Client: The target is 7,8-dihydroneopterin aldolase from Flavobacteriales: MGIIRVSGITVYAYHGCLEEESLIGSEYRVDVSLHCDFSSAAASDKLDETIDYVRVHEIVREQMAVRSKLLEHVGRRIIEATKAEFNMLKQVTVQVAKINPPINGMAREVSIEITG

The starting design is a 94-residue minibinder: GLTKTAADFGTDEEWQGYLKSQMAQAAVSAMKQLRAREKREGPSPELEAKMARALEVYKQARRKLTEIKNDPNIDKAEADREINALYDQLAALV

Folding the sequences together gives this model.
């Protein structure tokens, strides 16, 4: 049992409950941890026996391009899309962080983490 | 105008984060006020133009903030002045 991490995925997206956020947008960071048994790939050195992390990166970008009001919702969509494409996945953890959010006060980010 | 400059921060990351957050807040605030006015007065070409201008000014700010991030030799005082000017342009729309 192992973990594949695709970390620091930066994307500009338009999530948020305020309608103005859907026009203005924000920078986001997404981190994905993929729990699966890749012992076969580790032994064989065969790419098709593990998770294609380039494709995981693409899935994240595709899901972040579809606006959600809640970060929890887009996080859930990333989990569902990833698990639907890679049957060997046992568990997926996703962190979605809105960077330098448009709030009064100093906050470097607002983030959620969801496991499914 | 903005109340802090690069000199008020211990790192460039903190300074750049401040600029990004303040510009996003100013843009969201300007749009909220213009949309609230539209609800009270009804739509107009003037309000539509101001909202489009707010988005354009914010787009210019995003481009400048990217330049600031990517240039380790940037003149921080000049960068502060340029971002402050964009901030003031957003504030002037409301």
């Amino acid at each position: 049992m192992g973990i594949i991490r695709v970390s620091g995925i930066t994307v500009y997206a338009y999530h948020g409950c305020l309608e103005e956020e859907s026009l203005i947008g924000s920078e986001y960071r997404v981190d994905v941890s993929l729990h699966c048994d890749f012992s076969s790939a580790a032994a064989s050195d065969k790419l098709d026996e593990t998770i294609d992390y380039v494709r995981v990166h693409e899935i994240v970008r595709e899901q972040m391009a579809v606006r959600s009001k809640l970060l929890e919702h887009v996080g859930r969509r990333i989990i569902e899309a990833t698990k639907a494409e890679f049957n060997m996945l046992k568990q997926v953890t996703v962190q979605v962080a809105k960077i330098n959010p448009p709030i009064n006060g100093m906050a470097r980010e607002v983030s959620i983490e969801i496991t499914g | 105008g903005l109340t802090k400059t690069a000199a008020d921060f211990g790192t460039d990351e903190e300074w750049q984060g401040y600029l990004k957050s303040q510009m996003a807040q100013a843009a969201v605030s300007a749009m909220k006020q213009l949309r609230a006015r539209e609800k009270r007065e009804g739509p107009s070409p003037e309000l539509e133009a101001k909202m489009a201008r707010a988005l354009e000014v914010y787009k210019q700010a995003r481009r400048k903030l990217t330049e600031i991030k990517n240039d380790p030799n940037i003149d921080k005082a000049e960068a502060d002045r340029e971002i402050n000017a964009l901030y003031d342009q957003l504030a002037a729309l409301v």

Where do they meet?

Consultant: The binder's first helix lies across the target's helical E19, E20, L23 and I24 and its loop from N100 to R108. The second helix reaches L23, I24 and the strand residue Y12. All structures and binding changes here are computed, not measured. Each design is compared with the reference, the best so far.

Client: What does Y18W/K20R do in the first helix?

Consultant: It is computed to be neutral, so the start remains the reference. Tryptophan rests on the target's M106 as tyrosine does. Arginine keeps the contact with target N100 but loses lysine's salt bridge to E27.

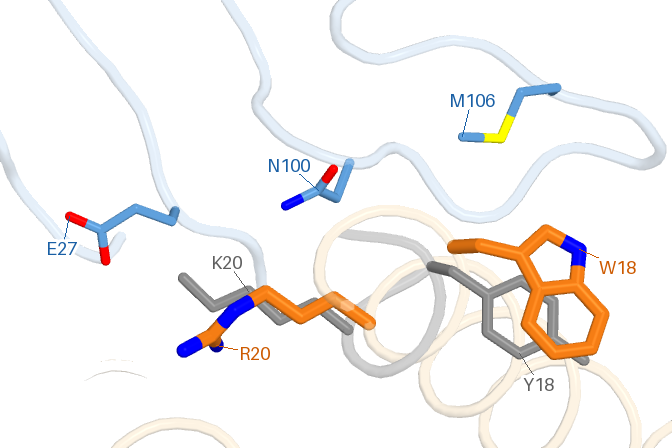
K20R and Y18W near target E27, N100 and M106, with old side chains gray, new ones orange and target residues blue. The close-ups each come from a single predicted structure, whose polar contacts are dashed; some don't hold up in repeat predictions, and the text doesn't count them.

Client: And E13D/Q25P, in the same helix?

Consultant: The calculation is indifferent, and neither is kept. Neither acid at binder position 13 steadily touches the target, while proline takes over glutamine's packing on target P102. Proline often strains helices, but the pair shows no net cost.

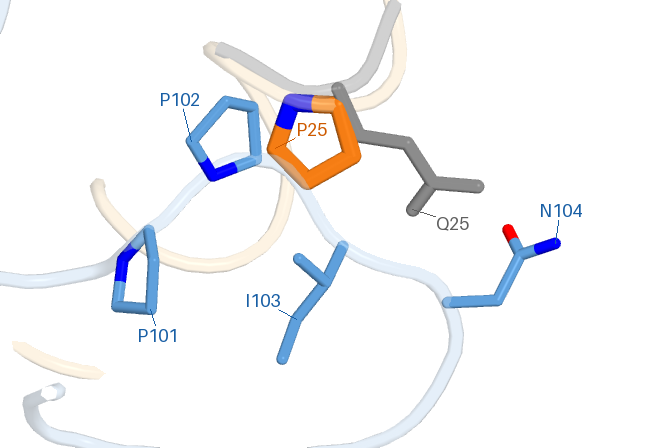
Q25P beside target P101 to N104.

Client: What about Q22M/Y58H, one in each helix?

Consultant: This is computed to be favorable and becomes the reference. Binder position 22 has no steady target contact either way, and histidine packs on target I24 just as tyrosine does. The contacts don't explain the gain or show which substitution supplies it.

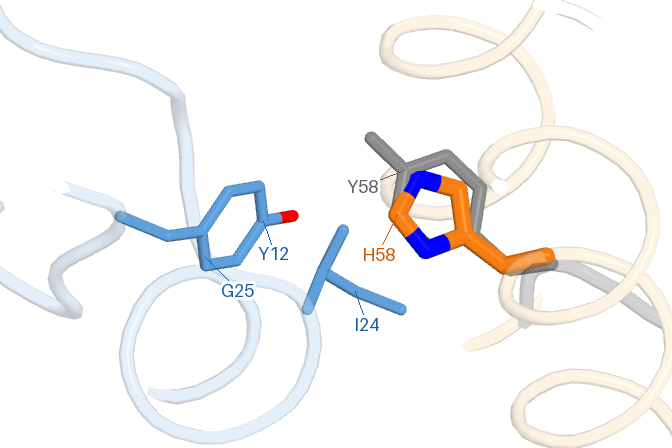
Y58H with target Y12, I24 and G25.

Client: Next is R62K, in the second helix.

Consultant: The calculation disfavors it, so arginine stays. Both side chains are positive and touch target Y12, but arginine's flat guanidinium group may suit an aromatic ring better.

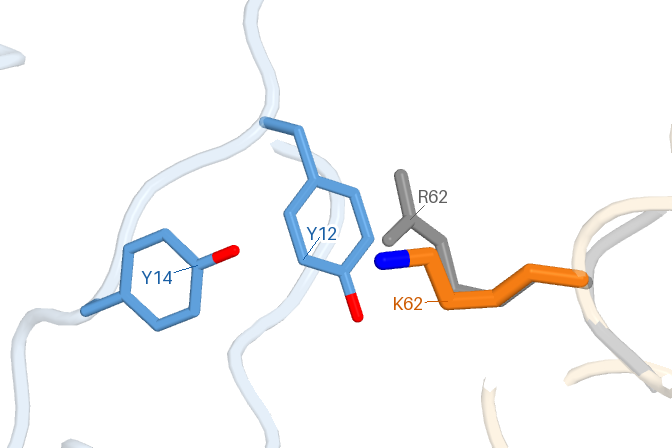
R62K near target Y12 and Y14.

Client: How does K20R/L55H fare?

Consultant: It is computed to be unfavorable and is dropped. In the binder's second helix, histidine trades leucine's packing on target L23 for a hydrogen bond to its backbone, while arginine again loses the target's E27. Since K20R appears in an earlier neutral pair, lost hydrophobic packing is the likelier cause, though unproven.

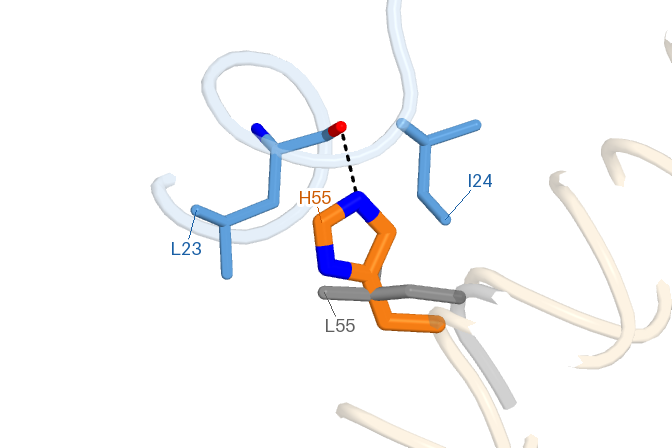
L55H beside target L23 and I24.

Client: And K20M/L55M, at the same positions?

Consultant: That is computed to be about even, leaving the reference unchanged. Binder M20 keeps target N100 without the salt bridge, and binder M55 covers target L23 and I24. The binder's H58 gains hydrogen bonds but its M31 loses target I24, so the effects may cancel.

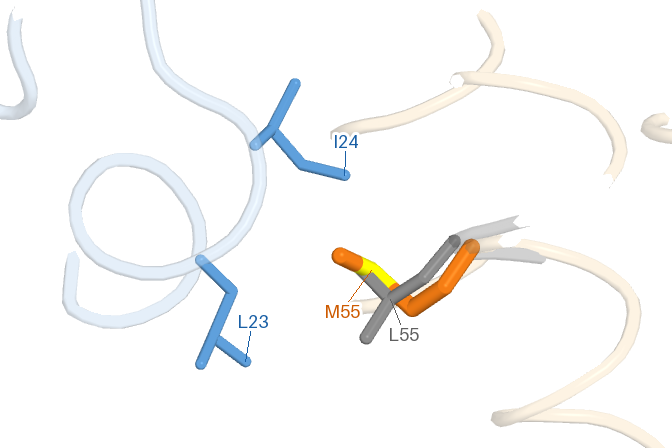
L55M beside target L23 and I24.

Client: What happens with G17N, in the first helix?

Consultant: It is favored by the calculation and carried forward. Glycine only grazes target N100, whereas asparagine reaches R108. Binder S21 and Q25 also gain hydrogen bonds, to target N100 and the G105 backbone respectively, suggesting that the helix settles better against the loop.

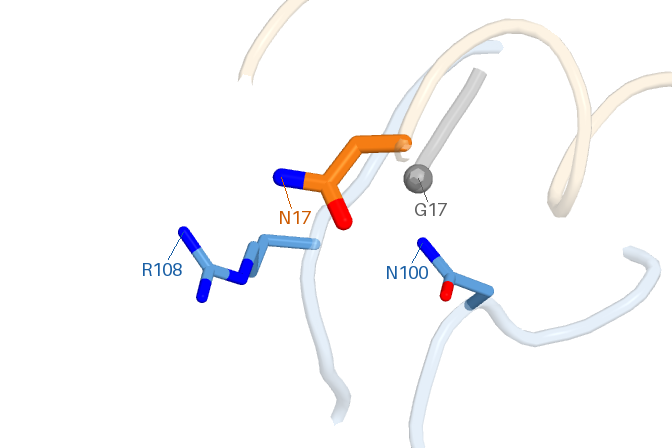
G17N with target N100 and R108.

Client: What about Y18M/R62M?

Consultant: The pair is disfavored by the calculation and set aside. Binder M18 still meets target M106, but binder M62 loses steady contact with Y12. That fits a preference for arginine there, although losing the ring at 18 could also matter.

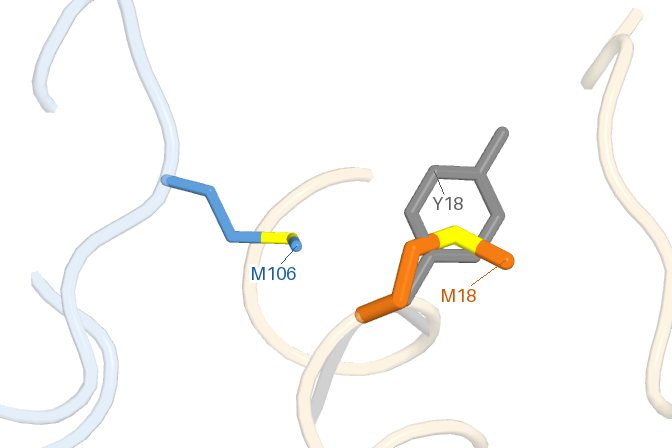
Y18M beside target M106.

Client: And K20F/M31R/R35K, along the first helix?

Consultant: It is computed to be strongly unfavorable, so the reference stands. Phenylalanine keeps target N100. Arginine at 31 retains target E20 but loses methionine's contact with L23, and lysine at 35 keeps the salt bridges to target E19 and E20 without the packing. Charge seems a poor replacement for close packing, though binder S21 also loses its bond to N100.

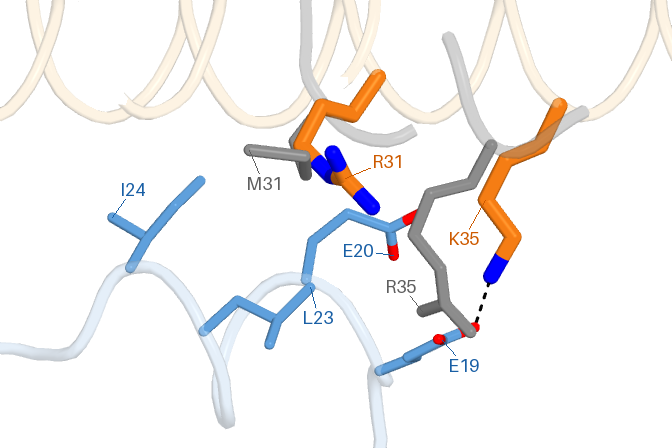
R35K and M31R facing target E19, E20, L23 and I24.

Client: How about R35F/L55E?

Consultant: The calculation disfavors this pair, and it is discarded. Phenylalanine gives up both salt bridges while extending the packing to target L23. Glutamate barely reaches target L23 and I24, and may be poorly suited to that hydrophobic patch beside two acids. Either substitution could be responsible.

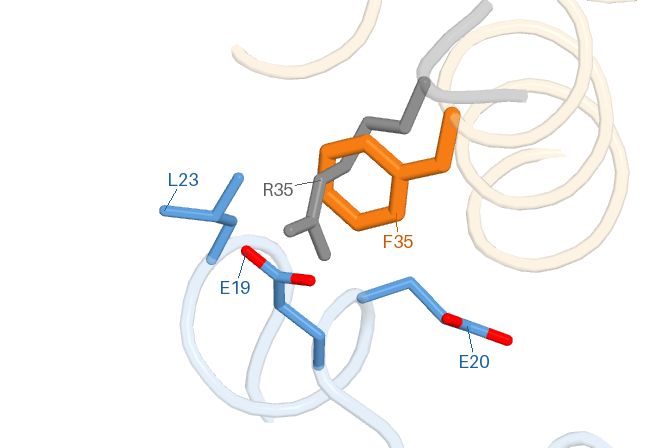
R35F facing target E19, E20 and L23.

Client: What does M51K/L55I do in the second helix?

Consultant: It is computed to be favorable, giving a new reference. Binder position 51 has no steady target contact before or after, and isoleucine only brushes target L23 and I24, where leucine packs on L23. Binder K32 gains target L18, but the contacts offer no clear explanation.

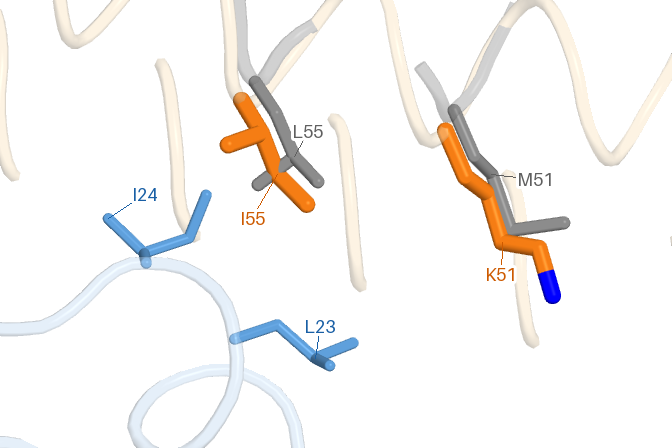
L55I and M51K, with target L23 and I24.

Client: Then Q25N/K32R/R35L, in the first helix?

Consultant: The calculation favors it, and all three are kept. Glutamine bonds to the target backbone at I103 and G105; the shorter asparagine adds N104, while giving up packing on P102 and I103. Arginine keeps target E20 but loses L18. Leucine gives up a salt bridge and covers target E19, E20 and L23. Backbone bonding and nonpolar packing may both help, but neither is isolated.

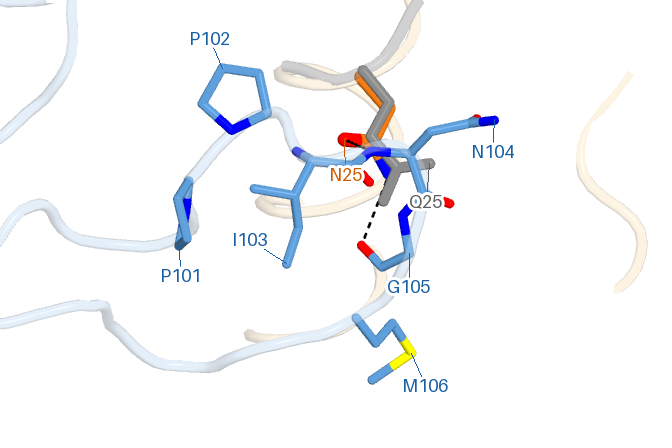
Q25N against target P101 to M106.

Client: What about A27N/L35Q/R62Q?

Consultant: It is heavily disfavored by the calculation, and none is retained. Asparagine puts a polar group against target I24 in place of alanine's methyl. Glutamine at 35 hydrogen-bonds to target E19 but loses L23, and glutamine at 62 hardly reaches Y12. Binder V28 also loses target E20 and I24, so the nonpolar contact appears to loosen broadly.

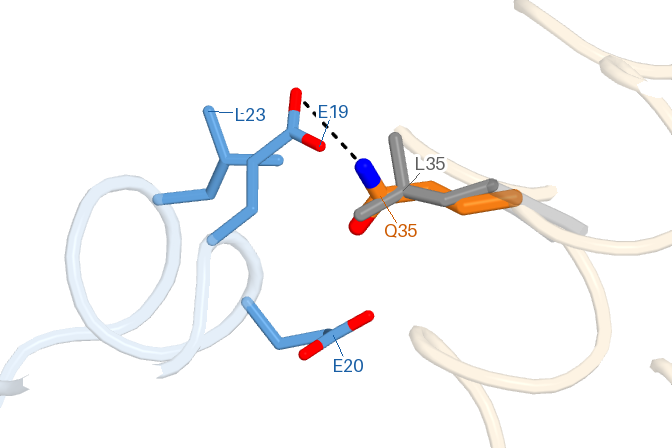
L35Q near target E19, E20 and L23.

Client: And N17S alone?

Consultant: It is computed to be neutral, so asparagine stays. In the reference, binder N17 bonds to target N100 and touches R108. Serine loses R108 but bonds to N100 through both side chain and backbone, which may compensate.

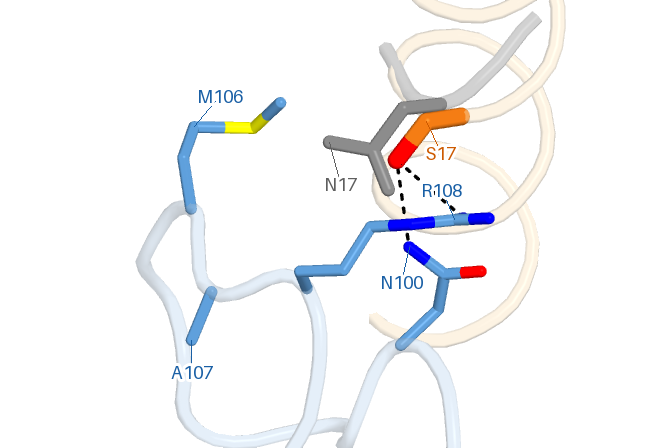
N17S with target N100, M106, A107 and R108.

Client: What does Y18F do?

Consultant: The calculation sees little difference, and tyrosine remains. Both rings lie on target M106, so the hydroxyl appears dispensable.

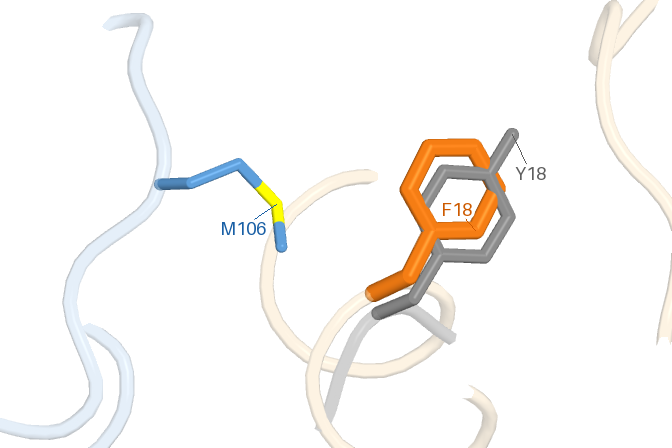
Y18F beside target M106.

Client: How does S21V/R32N fare?

Consultant: It is computed to be very unfavorable and is rejected. Serine bonds to target N100 and touches M106, whereas valine has no steady contact. Binder position 32 moves from target E20 to N100 and P102, implying a shifted pose, and binder N17 loses its bond to N100. Valine's branched, nonpolar side chain may not fit the loop, but R32N could contribute.

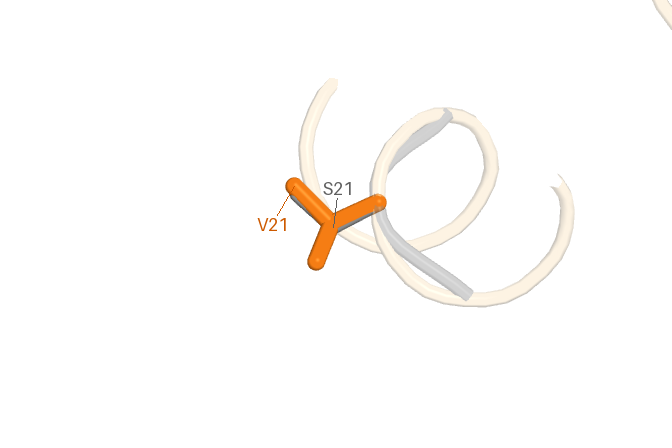
S21V, with the old binder laid onto the new pose and no target residue close enough to draw.

Client: Which design is best overall?

Consultant: The one carrying G17N/Q22M/Q25N/K32R/R35L/M51K/L55I/Y58H. It is strongly favored by the calculation over the start, with a confidently predicted interface: GLTKTAADFGTDEEWQNYLKSMMANAAVSAMRQLLAREKREGPSPELEAKKARAIEVHKQARRKLTEIKNDPNIDKAEADREINALYDQLAALV

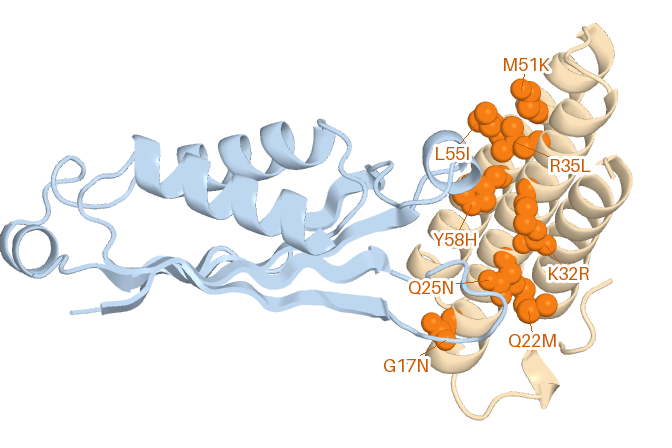
The final complex, with the target pale blue, the binder pale orange and side chains that differ from the start as orange spheres.

Client: So what does this target want from a binder?

Consultant: The predictions favor small polar side chains along its loop: asparagine or serine at binder 17 and serine at 21 for target N100, and asparagine at 25 for the I103 to G105 backbone. An aromatic ring at binder 18 suits target M106, while position 20 tolerates some variety.

Against the target's helix, they favor nonpolar packing from binder A27, V28, M31 and L35, even beside the acidic E19 and E20, with binder R32 also resting on E20. On the second helix, they favor histidine at 58 against target I24, arginine at 62 against target Y12, and a nonpolar residue at 55.

Avoid replacing binder R62, and be wary of valine at 21 or new polar groups facing target L23 and I24. Only the R62 warning rests on a single substitution; the others are inferred from combinations.